Interviewer: How does an antibody grip a mostly helical surface where acidic side chains sit among exposed aromatic and aliphatic ones? That is the problem posed by this DUF433 domain-containing protein from Thermoleophilia.

The target sequence is MGRASRTFSARFAGDVVERLEARTDNKSALAERYVDEGMRMDDHPGITFRDGPAGRRAALAVGPDVWEVVSVLKSGEDSGAAAITGTAEYLQLDASQVRAAVGYYAVFQDEIDNWISRNRQEAEAAEAAWRREQALLS

The starting antibody Fv is VH: QVQLQQPGAELVKPGASVKLSCKASGYNFDLNVIHWVKQRPGRGLEWIGRIYPRYGITKYNEKFKSKATLTVDKPSSTAYMQLSSLTSEDSAVYYCARQDFLNQYLSGYWGQGTTLTVSS VL: QAVVTQESALTTSPGETVTLTCRSSTGAIKSSNGANWVQEKPDHLFTGLIGGGNQRLPGVPARFSGSLIGDKAALTITGAQTEDEAIYFCALRYKFAWVFGGGTKLTVL

This is the structural model for those sequences.
Amino acid sequence: MGRASRTFSARFAGDVVERLEARTDNKSALAERYVDEGMRMDDHPGITFRDGPAGRRAALAVGPDVWEVVSVLKSGEDSGAAAITGTAEYLQLDASQVRAAVGYYAVFQDEIDNWISRNRQEAEAAEAAWRREQALLS
Amino acid sequence: QVQLQQPGAELVKPGASVKLSCKASGYNFDLNVIHWVKQRPGRGLEWIGRIYPRYGITKYNEKFKSKATLTVDKPSSTAYMQLSSLTSEDSAVYYCARQDFLNQYLSGYWGQGTTLTVSS
Amino acid sequence: QAVVTQESALTTSPGETVTLTCRSSTGAIKSSNGANWVQEKPDHLFTGLIGGGNQRLPGVPARFSGSLIGDKAALTITGAQTEDEAIYFCALRYKFAWVFGGGTKLTVL
């Protein structure tokens, strides 16, 4: 179920265009990211986006990435409000910060689940490599 | 290769503080939790606390909240535990152990431990 | 604070099946307590065996298995070997904090 791109045209002040052009050789991609992320941040107060070696991801404006918060919540033994307060205690966050991450997850579940899965796979691969080294050296 | 390197021994006087190190190699330091464990002869093992190095987020056993402080130095991939106001009860072997952040189990990878002797 | 209780010592023979147990003072052990089993061999050599109650860690021999039996967590060694002579610690998670048992000294004769 792919969604084809569609043309969207807008006029920006010249200084805005100049600042966009100074940041990238691909204005369309960056403008789309700014608009999409801007709308997501408006809809999910307390969420921002950060670059990193593994790519760009959703994060608490102050605190861990959304996938980290969700992974702790999923691994906890509580449900409902207790899961939120337990996760907040574990990560040294306010309950409102955990609620923001949960709210984002409720809308962008596949995105966050992919981040969790990717990090799990990376950890498992590193451990498997260590085991192969130990087997060779034994 | 995953390794957790700890100094073998530390000798300190009562009332002083000590900072024990745990240098990690062979894995992504930021994505792994470091636990600290105390062992006294005949007293078994006590979990002291853990730190998530990426953000320096800690959880302590209540017994050790006023005794231990966990920190990390990310550039050197080294975790630290500072023990304050040392007494003879702090003489023990102290281990660091690795936990993958996404797995809620104490790692199969333990340091060889630092023997702390608190002696006047 | 919760207390985790283990047998102080057990004796078995090579080839036998032996089960070590772990009990929580707070009641029946649940999967959420994430029982961990750690082996200590001479000279403070610690190795993790089982995590999450029943997840054998990479490189751990298949003769080691973890389970819940009644109200307790259990470590079963099917076909014990002489190198399995060691002290075995159970650890249980309570609200993301861990409590160790006193350890079981396993003798293999």

Designer: It has to pair charges and cover nonpolar patches at once. All the structures and outcomes here are computed, and none is measured. H: and L: mark the antibody's heavy and light chains, each numbered sequentially, and residues without a prefix are the target's.

At the start, CDR-H2 faces P64, D65, E68, L91 and Q92, while CDR-H3 lies against W67, V72, N119 and R120. The light chain meets the stretch from S75 to D78, and L:F96 touches V72 and Y90.

Interviewer: What does L:G34Y do in CDR-L1?

Designer: It gives a better predicted binder and becomes the parent sequence, the basis for further mutants. Glycine makes no steady contact, whereas tyrosine rests against S75 and hydrogen-bonds to its backbone, probably filling unused space. L:K95 also gains a backbone hydrogen bond to E77.

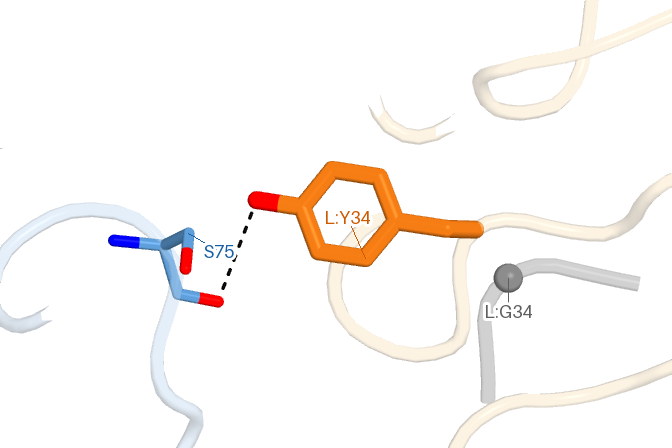
L:G34Y beside S75, with the old side chain in gray, the new one in orange and target residues in blue. Dashes in these pictures mark polar contacts in a single prediction; a bond that most other predictions lack is treated as absent in the text.

Interviewer: And H:Y55R, in CDR-H2?

Designer: This mutant comes out ahead in the prediction and is carried forward. Tyrosine touches P64 and hydrogen-bonds to E68. Arginine keeps the P64 contact and forms salt bridges with D65 and E68, so a positive charge seems to suit this acidic patch.

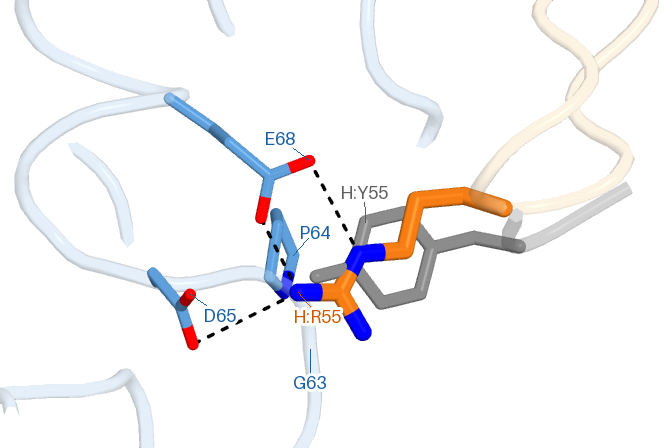
H:Y55R with G63, P64, D65 and E68.

Interviewer: What about H:I57V/Y105E?

Designer: The pair is a better predicted binder, and both replacements join the parent sequence. Valine touches L91 and Q92 as isoleucine does, and neither residue at H:105 makes steady contact. H:Y52 gains L91 while H:L31 loses W67. These contacts don't clearly explain the gain or say which replacement supplies it.

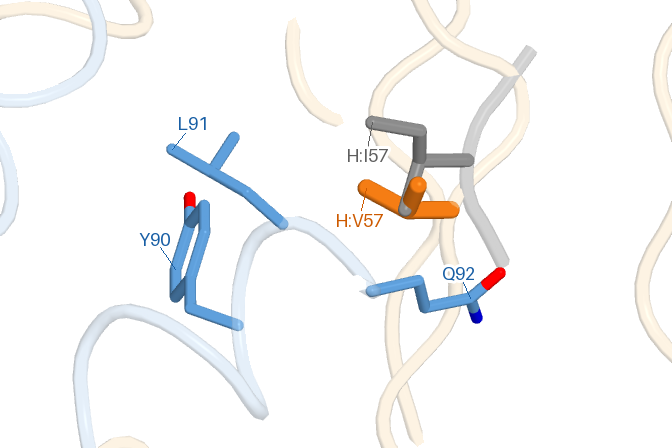
H:I57V with Y90, L91 and Q92.

Interviewer: How does H:R50K/F101L/L102I with L:F96W fare?

Designer: It falls far behind in the prediction, with no reliable placement on the target. In the parent sequence, H:R50, H:F101 and L:F96 all meet Y90, and H:L102 lies against W67, N119 and R120. Each swap is conservative, but together they may spoil a close fit.

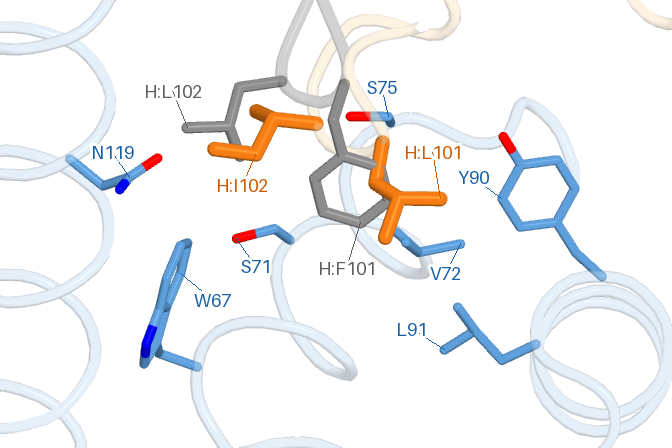
H:L102I and H:F101L with W67, V72, Y90 and N119.

Interviewer: And L:K95S/F96H, in CDR-L3?

Designer: That is a much poorer predicted binder. Serine loses lysine's salt bridge with D78 and its hold on E77, and only grazes E89. Histidine stays by Y90 and hydrogen-bonds to the G86 backbone, but leaves V72 and G76. Losing either the charge or the nonpolar cover could be responsible.

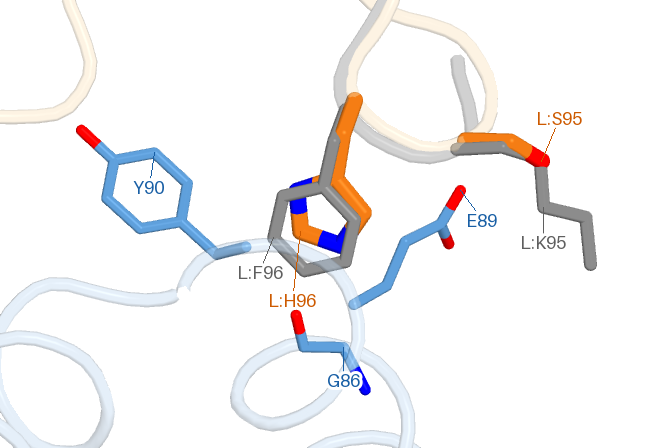
L:F96H and L:K95S near G86, E89 and Y90, with the old binder laid onto the new pose.

Interviewer: What happens with H:G26N/Y52E?

Designer: The mutant comes out far behind in the prediction, and its pose is uncertain. H:G26 only brushes W130, but H:Y52 hydrogen-bonds to E68 and touches L91. A glutamate there might repel E68, though the pair doesn't isolate that effect.

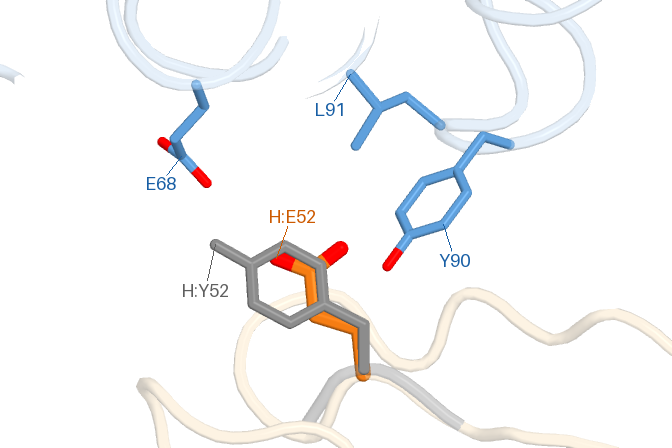
H:Y52E near E68, Y90 and L91, with the mutant laid onto the parent sequence's pose.

Interviewer: Take H:R50Y/R55Q/V57S/L102F.

Designer: It is a poorer predicted binder. Tyrosine stays against Y90 and hydrogen-bonds to its backbone, and serine still meets L91 and Q92. Phenylalanine keeps leucine's neighbors but loses the backbone hydrogen bond to R120. Glutamine trades the salt bridges at H:55 for a hydrogen bond to E68, a plausible cost among several changes.

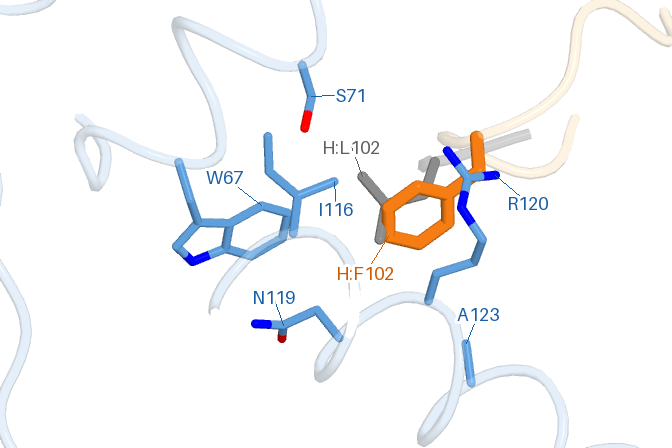
H:L102F with W67, I116, N119 and R120.

Interviewer: What of H:R55N/V57I with L:I29V/Y34G?

Designer: The prediction puts it far behind and finds no dependable pose. It removes both the arginine that pairs with D65 and E68 and the tyrosine that holds S75, which may be enough. Isoleucine at H:57 is tolerated in earlier designs, and L:I29 has no steady contact to lose.

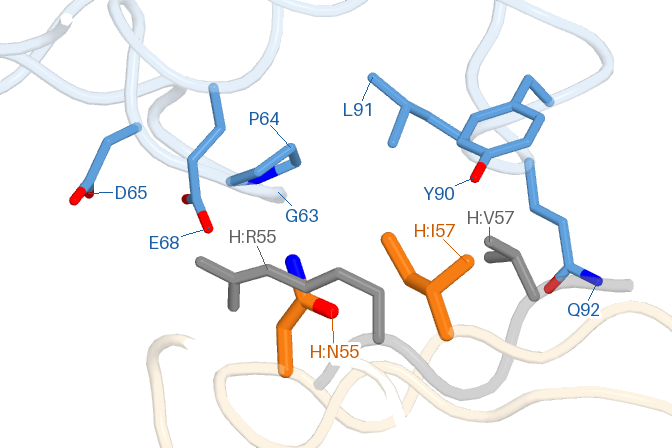
H:V57I and H:R55N with D65, E68, L91 and Q92.

Interviewer: And H:D100F alone, in CDR-H3?

Designer: A much poorer predicted binder results. Aspartate hardly reaches A123, while phenylalanine presses against A123 and E124. The pose shifts, and H:Y27 loses A126, E127 and W130, although H:R98 gains a salt bridge with E127. In this setting the ring may be accommodated only by moving the antibody.

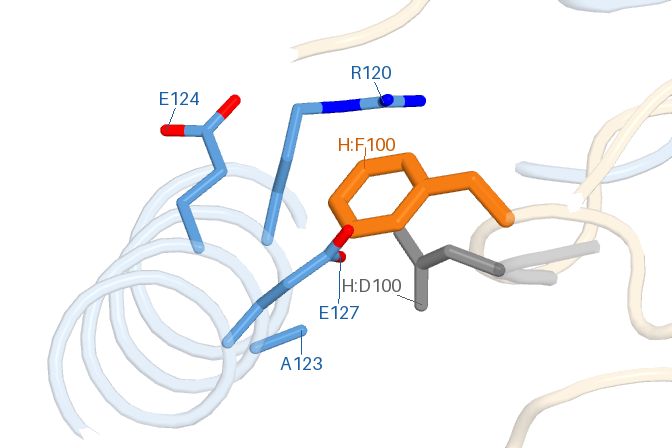
H:D100F with R120, A123, E124 and E127.

Interviewer: What does H:Y52R do?

Designer: It lands far behind in the prediction, without a trustworthy pose. Tyrosine's hydrogen bond to E68 and contact with L91 are what it replaces. Arginine might seem a match for E68, but mutants with either charge here fare badly, suggesting that the position needs a neutral ring with a hydroxyl.

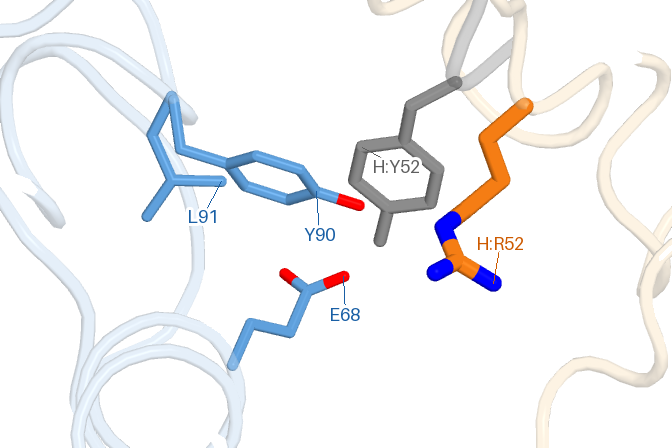
H:Y52R with E68, Y90 and L91.

Interviewer: Suppose the tyrosine returns at position 55, with H:R55Y?

Designer: That makes a poorer predicted binder. Tyrosine again touches P64 and hydrogen-bonds to E68, but the salt bridges from this position vanish, and H:Y52 loses L91. The comparison favors arginine in both directions, supporting the case for charge.

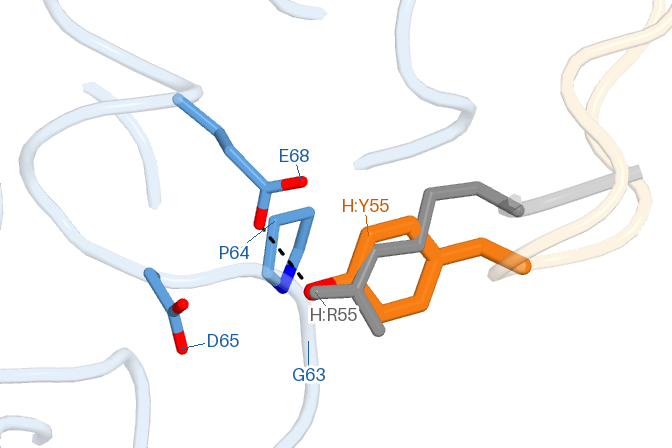
H:R55Y with G63, P64, D65 and E68.

Interviewer: How about H:N103D?

Designer: It comes out about level in the prediction, so the parent sequence stays. Asparagine's hydrogen bond to R120 becomes a salt bridge. The cost of stripping water from a charged group may cancel the added attraction.

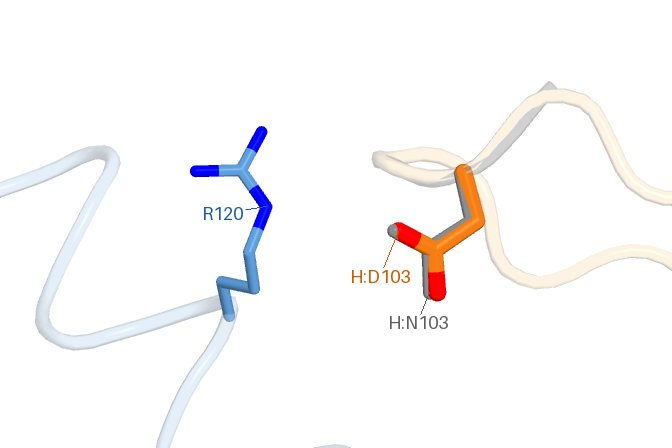
H:N103D beside R120.

Interviewer: And H:V57F/L102H?

Designer: This one is a far poorer predicted binder. Phenylalanine keeps L91 and Q92 and reaches P64, but H:Y52 loses L91. Histidine hydrogen-bonds to the R120 backbone yet gives up leucine's contact with W67. Crowding in CDR-H2 or the loss of cover on W67 could each contribute.

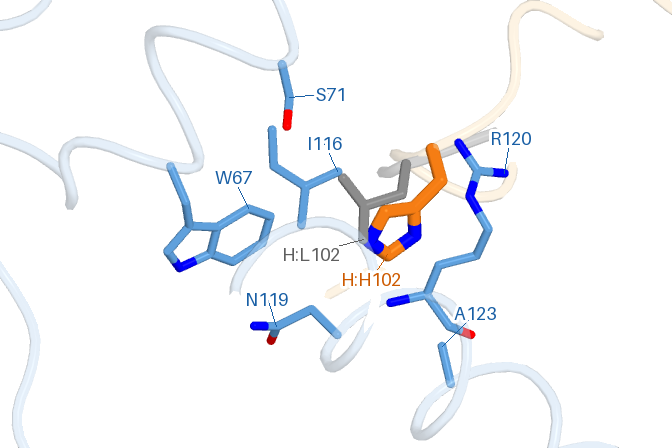
H:L102H with W67, I116, N119 and R120.

Interviewer: What about H:R54K with L:R93K?

Designer: They come out far behind in the prediction, with no settled pose. H:R54 forms salt bridges with D65 and E68, despite lying near R57, and L:R93 hydrogen-bonds to the S75 backbone. Lysine preserves the charge, so arginine's reach or its broad hydrogen-bonding group probably matters in at least one place.

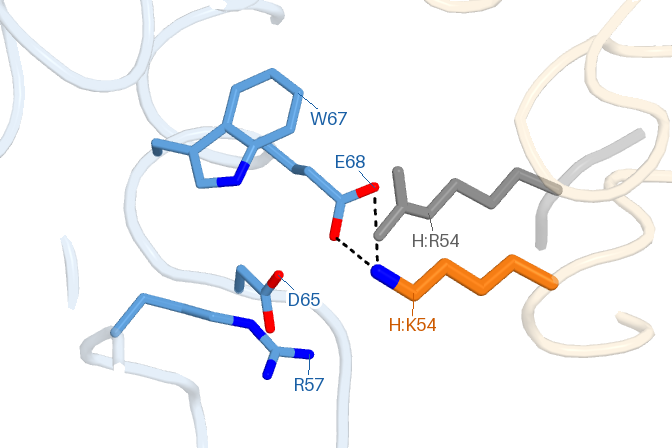
H:R54K with R57, D65, W67 and E68.

Interviewer: How does H:Y52S/Y109F with L:S32G/N33L do?

Designer: It is a much poorer predicted binder, and cannot be placed with confidence. It removes the H:Y52 ring and the H:Y109 hydroxyl that can bond to E127, and alters the light-chain residues beside E77. The result fits a need for H:Y52, without singling it out.

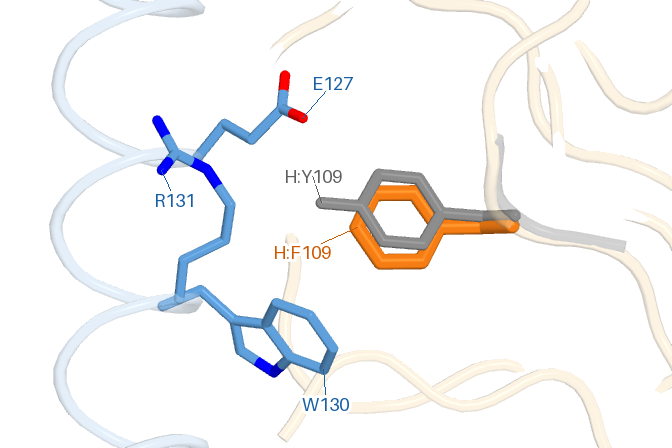
H:Y109F near E127, W130 and R131, with the mutant laid onto the parent sequence's pose.

Interviewer: And H:V57L/F101L with L:S32Y/R93H?

Designer: The mutant trails far behind in the prediction and has no reliable pose. H:F101 spans W67, E68, V72 and Y90 in the parent sequence, and leucine may cover too little of that surface. But the contacts of H:V57 with L91, L:S32 with E77 and L:R93 with S75 are also at stake, so the cause stays open.

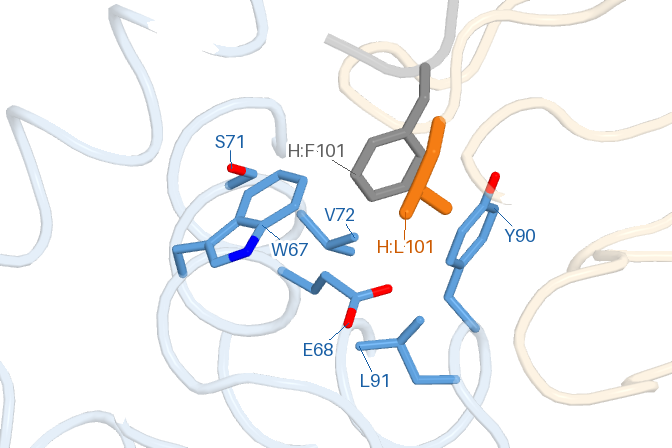
H:F101L with W67, E68, V72 and Y90.

Interviewer: What happens with H:V33N/D100F/Q104H and L:S32R?

Designer: This mutant comes out ahead in the prediction and becomes the parent sequence. Where valine only skims Y90, H:N33 hydrogen-bonds to it. L:R32 keeps serine's contact with E77 and adds hydrogen bonds to the K74 and G76 backbone. H:H104, like glutamine, scarcely meets S75.

H:F100 now lies against R120 and A123, rather than A123 and E124, and H:L102 gains I116. H:Y27 again loses its contacts, so that loss cannot by itself explain why H:D100F does badly alone. The ring's effect seems to depend on the accompanying replacements, and none can take sole credit.

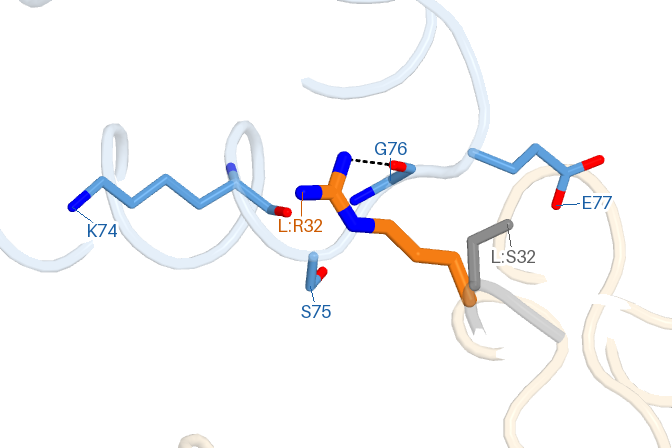
L:S32R with K74, S75, G76 and E77.

Interviewer: Which design is best overall?

Designer: That one, a far better predicted binder than the start, with a confidently modelled interface. It carries H:V33N/Y55R/I57V/D100F/Q104H/Y105E and L:S32R/G34Y.

Its sequence is VH: QVQLQQPGAELVKPGASVKLSCKASGYNFDLNNIHWVKQRPGRGLEWIGRIYPRRGVTKYNEKFKSKATLTVDKPSSTAYMQLSSLTSEDSAVYYCARQFFLNHELSGYWGQGTTLTVSS VL: QAVVTQESALTTSPGETVTLTCRSSTGAIKSRNYANWVQEKPDHLFTGLIGGGNQRLPGVPARFSGSLIGDKAALTITGAQTEDEAIYFCALRYKFAWVFGGGTKLTVL

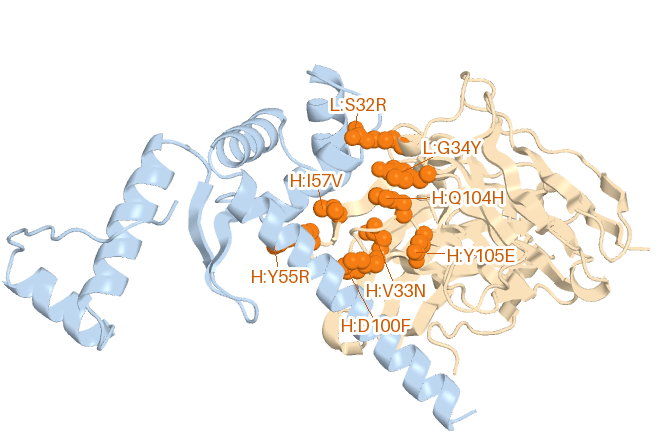
The whole final complex, with the target in pale blue, the binder in pale orange and side chains that differ from the start as orange spheres.

Interviewer: So what does this target want from a binder?

Designer: The predictions favor arginines at H:54 and H:55 facing D65 and E68, with tyrosine at H:52 between E68 and L91. They also favor L:Y34 against S75. The evidence for H:52, H:55 and L:34 is clearest, because it includes single replacements.

Combined mutants point to nonpolar cover from H:F101, H:L102 and L:F96 over W67, V72 and Y90, and a compact residue at H:57. The best design also places L:R32 and L:R93 against the backbone from K74 to G76, L:K95 by D78, and H:N33 and H:R50 by Y90.

The predictions argue against putting a charge at H:52, removing it at H:55, adding H:F100 alone, or assuming that similar side chains are interchangeable. An extra salt bridge to R120 brings no predicted gain.